User: The target is bacterial molybdopterin-guanine dinucleotide biosynthesis protein A.

Target sequence: MLQDITFVEPLNNYQLHLRFEDNLEGIIDLQKQIEFSGVFEPLKNPDYFAQVKVNPELGTIQWPNGADLDPDVLYAALEI

Starting minibinder: PEELMREIREKLEELREELEELERELEEAGGESEYLKREIKYTKRKIRALEQALDFLESGITPPKILINQMENAFN

Here is the predicted structure of the unmutated complex.
Amino acid sequence: MLQDITFVEPLNNYQLHLRFEDNLEGIIDLQKQIEFSGVFEPLKNPDYFAQVKVNPELGTIQWPNGADLDPDVLYAALEI
Amino acid sequence: PEELMREIREKLEELREELEELERELEEAGGESEYLKREIKYTKRKIRALEQALDFLESGITPPKILINQMENAFN
Repeated sequence: MLQDITFVEPLNNYQLHLRFEDNLEGIIDLQKQIEFSGVFEPLKNPDYFAQVKVNPELGTIQWPNGADLDPDVLYAALEI
Repeated sequence: PEELMREIREKLEELREELEELERELEEAGGESEYLKREIKYTKRKIRALEQALDFLESGITPPKILINQMENAFN
């Protein structure tokens, strides 16, 4: 059973503050997790990066061009 | 890469059929099954993950590692 993301806050330096439905919170450095290529290339622009939102239907995070990241891979990437 | 794209397209077809069945089951349950709602969400995530990976591959761009991981999870 996968966890939903319930909160996302864009931070400086391409970091995201995430909270999951089990109330685990953490910061992910997205530059370490993905290459900003293809649909993710616009994320290089900090103003665009900051437009991330939770998609409550899927429990994912999503940017306006449809780029989408699942909580399962982000949950595994949290530094604990 | 052409074999991987074919496998992704086949898995997408399978998942879309599964999604339709789950949505019918939820409707039969009156839209009130939290179990079916989560199964539908999970299946939609798999579909989305495969669609994104396929889009990269069809464009000749290597998917980011995080999308590869999402794709692999969707196959399992």

Model: The structures and binding effects that follow may be plausible, but all are computed rather than measured.

User: What does changing the binder's R to P at position 45, F to L at 56 and Q to S at 70 do to binding?

Model: It is predicted to impair binding. In the parent, R45 forms a salt bridge with target D4, F56 rests against target S37 through F40, and Q70 hydrogen-bonds to the target's D70 backbone. The design has no reliable pose, but proline probably both removes the bridge and distorts helix 2.

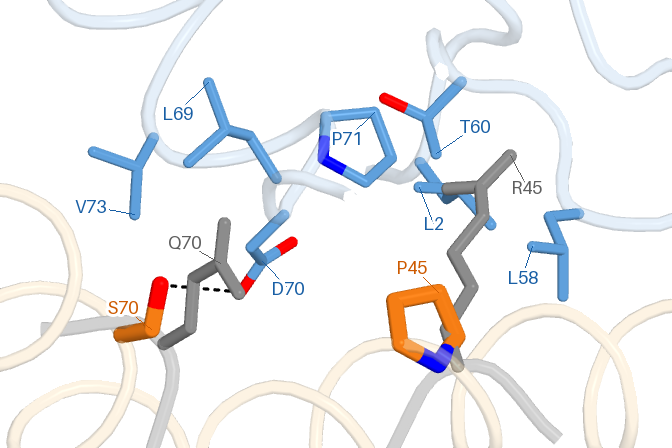
R to P at 45 and Q to S at 70 near target L58 and D70, with old side chains gray, new ones orange and target residues blue. These views use one predicted model apiece and draw its polar contacts as dashes; the text follows the consensus of the predictions, so the two can differ.

User: Which binds more strongly, the parent or a design with R to Y at position 45 and L to V at 67?

Model: The parent, by a wide predicted margin. The design's placement is uncertain. Tyrosine lacks the charge to pair with target D4, and valine may fall short of target F40, which L67 touches.

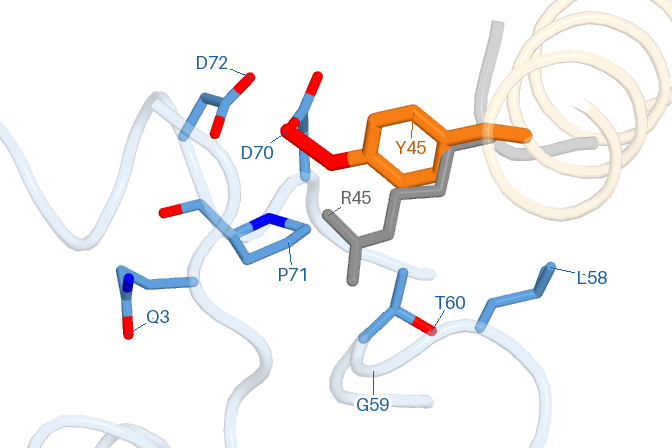
R to Y at 45, near target L58, D70 and P71.

User: Do R to I at position 45, F to W at 56 and I to L at 61 give the target a stronger partner?

Model: No, a much weaker one is predicted, with no dependable pose. Isoleucine cannot make R45's polar bonds, and tryptophan may crowd the target's S37–F40 stretch, which binder I61 only grazes.

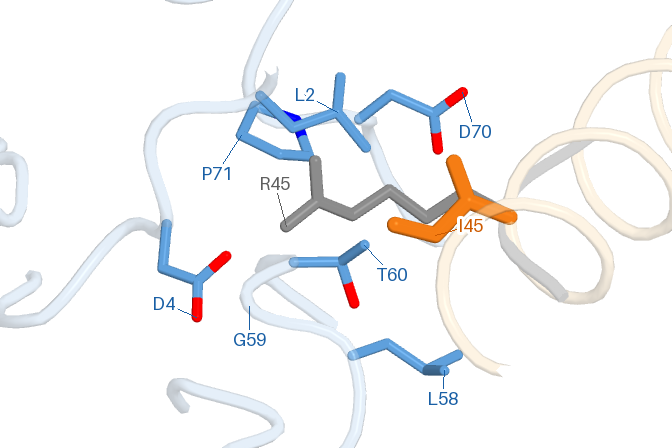
R to I at 45, near target D4, L58 and P71.

User: What is the effect of R to A at position 45 and P to E at 64?

Model: Predicted binding drops sharply, and no clear pose emerges. Alanine removes the side chain that reaches target D4 and L58, while glutamate replaces a proline resting on target F40. Their effects cannot be separated here.

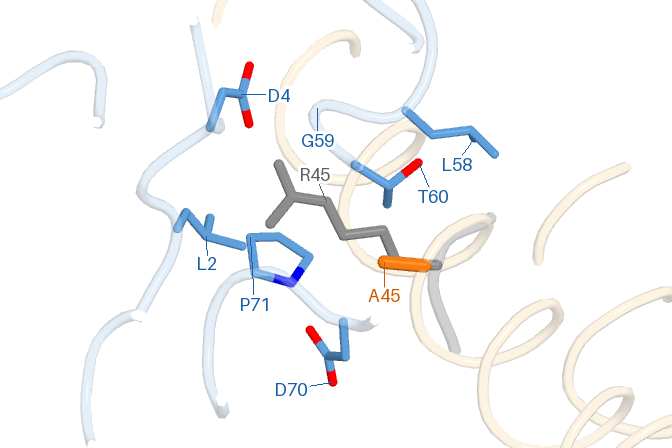
R to A at 45, near target D4 and L58.

User: How does a design with R to V at position 38, K to Y at 44 and P to S at 64 rank?

Model: The parent is expected to bind more strongly. The old residues touch target M1, E57 and F40, respectively. The new contacts are unresolved, but losing K44's salt bridge to E57 may contribute.

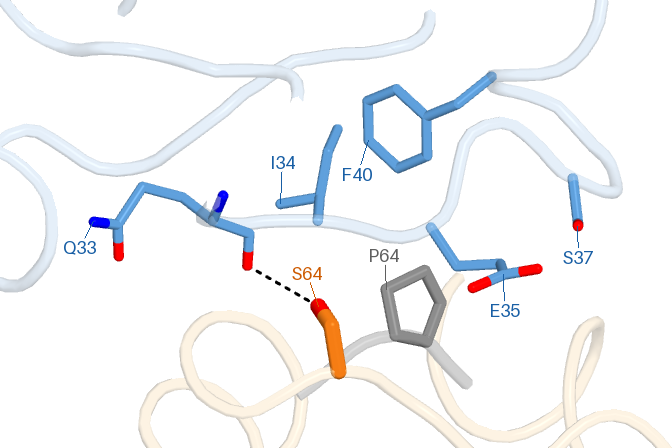
P to S at 64, near target I34, E35 and F40.

User: Is the binder a stronger partner with K to N at position 41, Y to T at 42, F to L at 56 and Q to L at 70?

Model: No, it is modelled as far weaker and cannot be placed reliably. Likely costs include K41's charge pairing with target D4, the aromatic rings against target L2 and F40, and Q70's hydrogen bond.

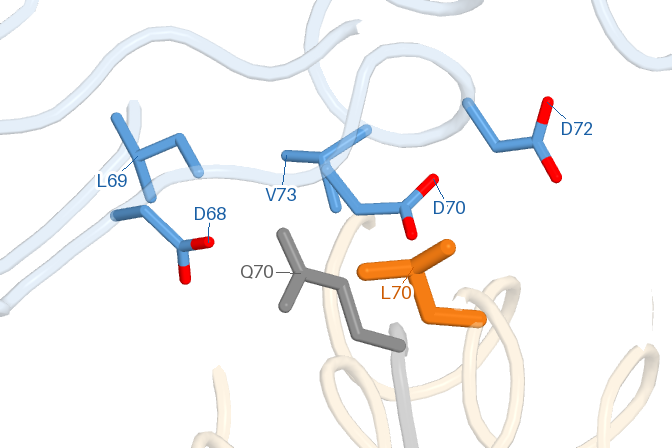
Q to L at 70, near target D70 and V73.

User: What happens with P to E at position 64, L to I at 67 and N to R at 69?

Model: Predicted binding improves, and this design becomes the parent. Where proline simply lies on target F40, E64 also hydrogen-bonds to target S37 and the backbone of E35, F36 and S37. A carboxylate suits a loop offering backbone NH groups. Binder I67 keeps the F40 contact and R69 settles against target V73, so the credit may be shared. The earlier loss with E64 probably reflects the accompanying alanine at 45.

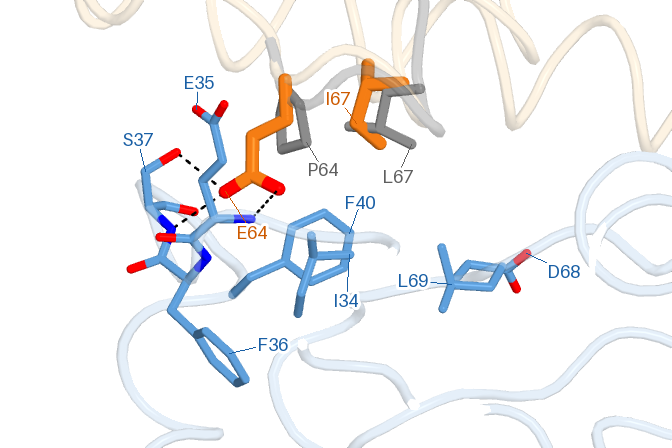
P to E at 64 and L to I at 67, near target I34 through S37 and F40.

User: Which is stronger, this parent or a design with Q to N at position 52 and E to N at 64?

Model: The parent is predicted to be far stronger. Binder N52 loses Q52's hydrogen bond to the target's D68 backbone, and N64 gives up the loop bonds, just brushing target E35. Both side chains seem too short.

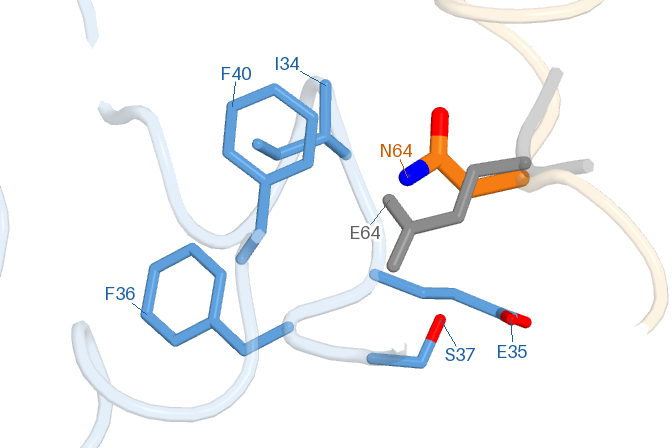
E to N at 64, near target E35, F36 and S37.

User: Do A to S at position 49, F to L at 56 and I to L at 67 make a stronger partner?

Model: No, a weaker one in the predictions. Binder S49 gains a hydrogen bond to target D70, and L67 reaches target I34 as well as F40. But L56 keeps only S37 of the target stretch that phenylalanine covers, suggesting that the broad ring matters.

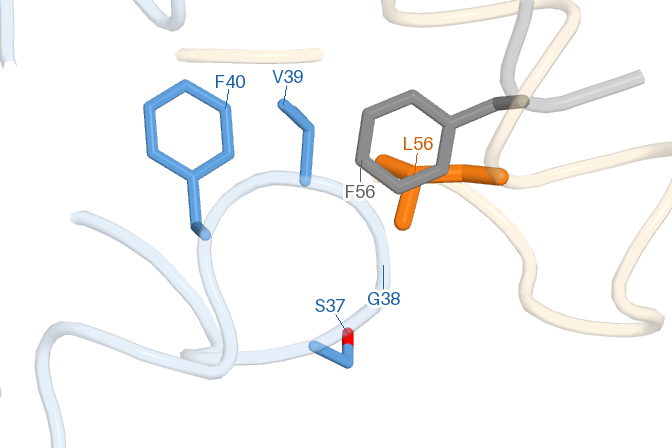
F to L at 56, near target S37 through F40.

User: What do R to K at position 45 and E to R at 64 do?

Model: They greatly impair predicted binding. Binder K45 still touches target L58, but loses both the bond to its backbone and the D4 salt bridge, so positive charge alone seems insufficient. Binder R64 pairs with target E35 but abandons the loop hydrogen bonds.

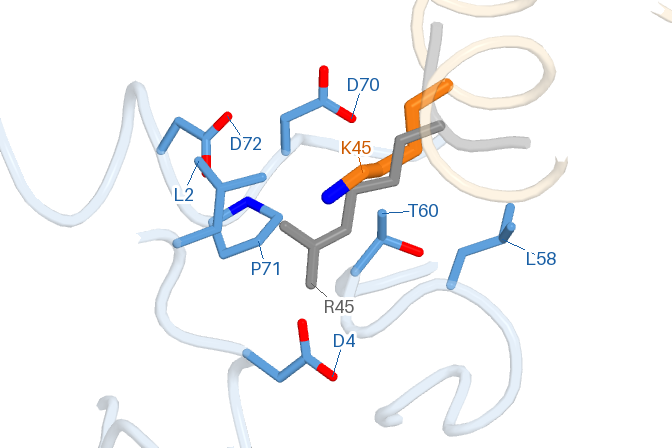
R to K at 45, near target D4, L58 and T60.

User: How do E to R at position 7 and R to K at 48 compare with the parent?

Model: The design appears stronger in the modelling and becomes the parent. The contacts do not explain why: position 7 has no lasting target contact either way, and K48, like arginine, bonds to the target's G66 backbone and lies against D68.

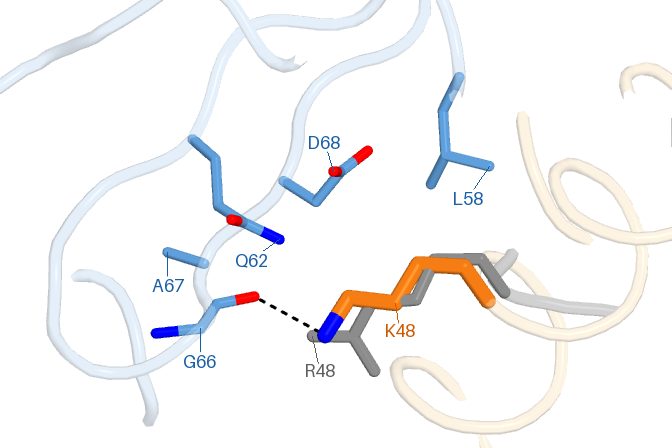
R to K at 48, near target G66 and D68.

User: Does the target get a stronger partner from K to R at position 48, E to P at 64 and I to M at 66?

Model: No, a weaker one is expected. Binder R48 keeps lysine's contacts, and M66 trades target F40 for Q33 and L74. Binder P64 touches only target I34, and the lost loop hydrogen bonds are the likeliest cost.

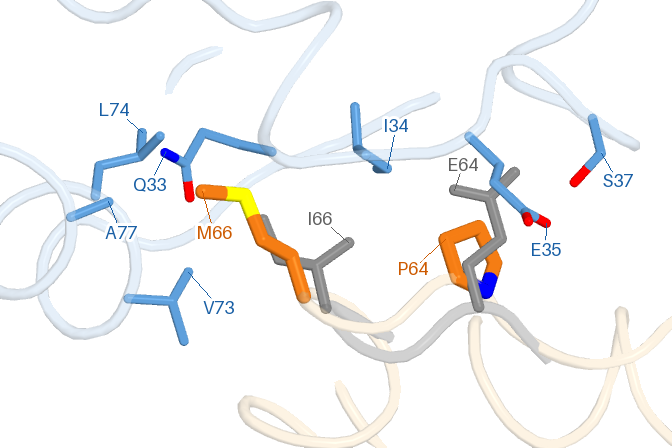
I to M at 66 and E to P at 64, near target Q33, I34 and L74.

User: What about P to S at position 1, E to R at 13, T to P at 62 and I to M at 66?

Model: They enhance predicted binding, and all four pass into the new parent. Binder M66 again leaves target F40, keeps L69 and V73, and adds Q33 and L74, this time with E64 intact. Flexible methionine may suit this mostly hydrophobic patch, though its effect is not isolated. Binder P62 only skims target S37, and positions 1 and 13 make no persistent contact.

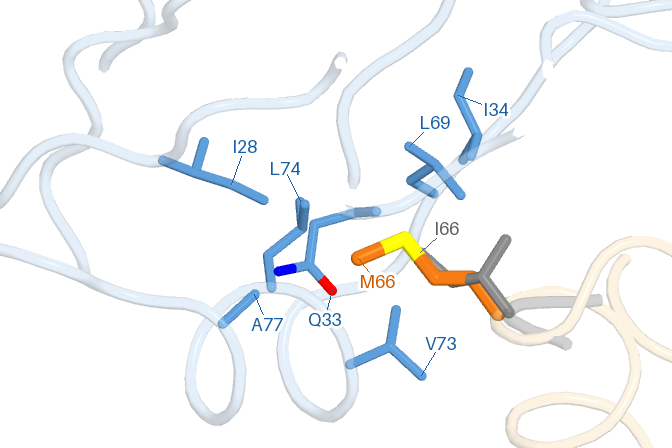
I to M at 66, near target Q33, L69, V73 and L74.

User: Which ranks higher, the parent or a design with K to G at position 41 and N to E at 73?

Model: The parent, by a large computed margin, and the design finds no trustworthy pose. Glycine removes K41's salt bridge with target D4 and may loosen the helix. Binder N73 hardly touches target D72, but a glutamate there could repel it.

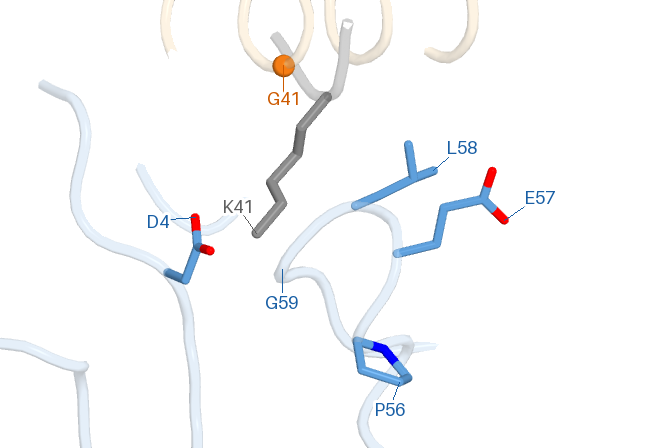
K to G at 41, near target D4 and L58.

User: Do R to P at position 38, R to E at 45 and K to M at 48 give a stronger partner?

Model: No, a far weaker one is predicted, with no settled pose. In this parent, R38 pairs with target E21, R45 with target D4, and K48 bonds to the target's G66 backbone. Removing these positive charges and adding a negative one probably suits the acidic surface poorly.

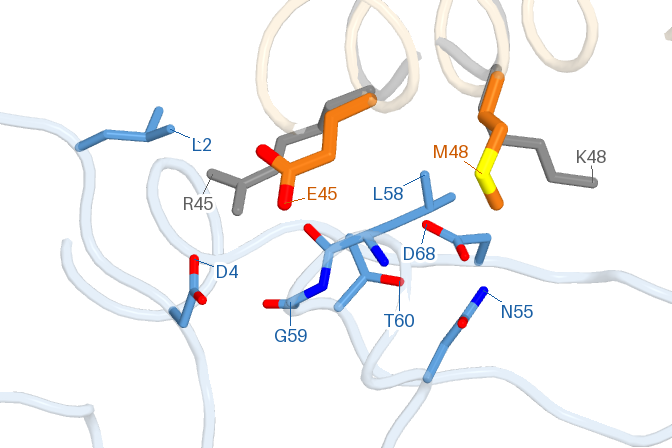
R to E at 45 and K to M at 48, overlaid on the parent's pose near target D4, L58 and D68.

User: How is binding affected by K to R at position 44, Q to Y at 52 and I to L at 61?

Model: It falls steeply in the predictions. Binder R44 loses lysine's salt bridge to target E57, and position 61 stays peripheral. Binder Y52 bonds to the target backbone from G66 to D68, but F56 loses target F40. The bulkier residues may shift the helix, offsetting the added bonds.

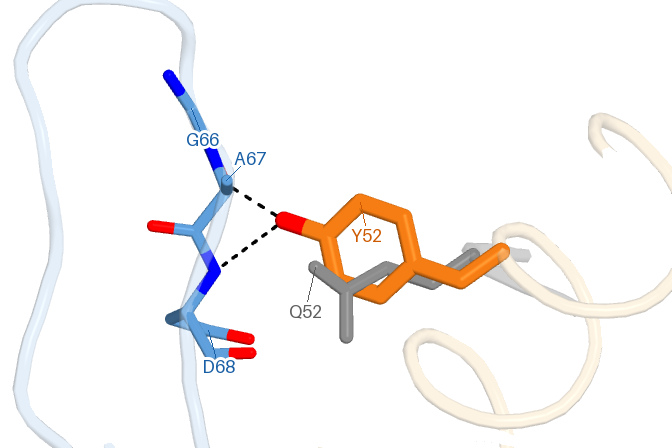
Q to Y at 52, near target G66, A67 and D68.

User: How does a design with K to Q at position 41 and K to V at 48 rank?

Model: The parent is modelled as much stronger. Binder Q41 hydrogen-bonds to target D4 and the E57 and L58 backbone, but cannot form a salt bridge. Binder V48 still touches target D68 but loses the G66 bond. Both sites seem to prefer a long, positive side chain.

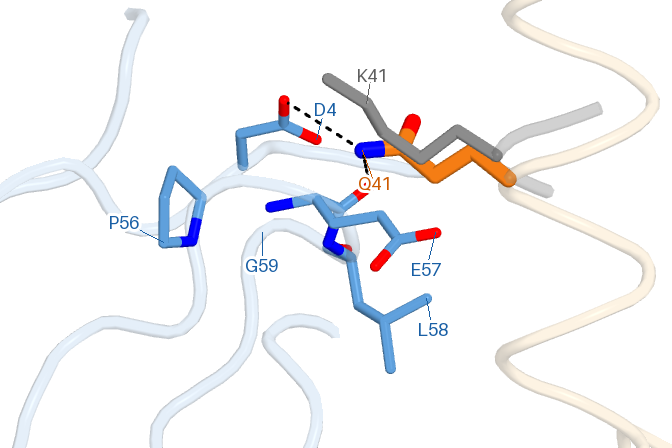
K to Q at 41, near target D4, E57 and L58.

User: Which design is best overall, and what does this target want?

Model: The current parent, which has a confidently modelled interface and is predicted to bind far better than the start: SEELMRRIREKLRELREELEELERELEEAGGESEYLKREIKYTKRKIKALEQALDFLESGIPPEKMIIRQMENAFN

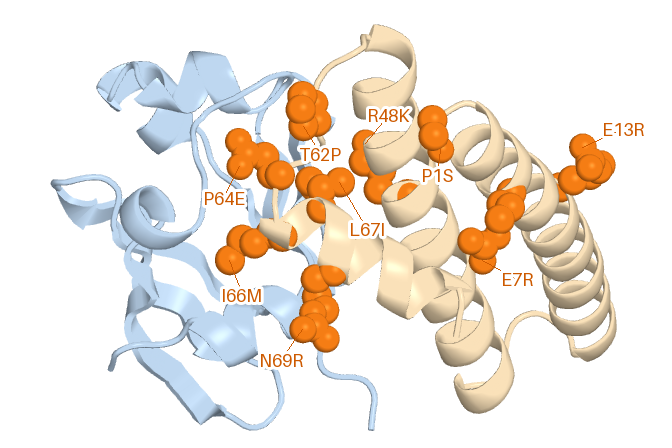
The final complex, with the target pale blue, the binder pale orange and side chains that differ from the start as orange spheres.

The predictions favor long, positive side chains along binder helix 2: K41 and R45 for target D4, K44 for E57, and K48 for the G66 backbone. Further along, they favor Q52 for the target's D68 backbone, F56 across S37 through F40, and E64 hydrogen-bonding to the E35–S37 loop. On helix 3, hydrophobic M66 and I67 cover target L69, V73, L74 and F40, while Q70 bonds to the D70 backbone.

They disfavor replacing binder R45, even with lysine, removing positive charge from helix 2 or putting proline in it, shrinking F56, and giving up E64. Because every design combines several changes, these preferences remain inferences.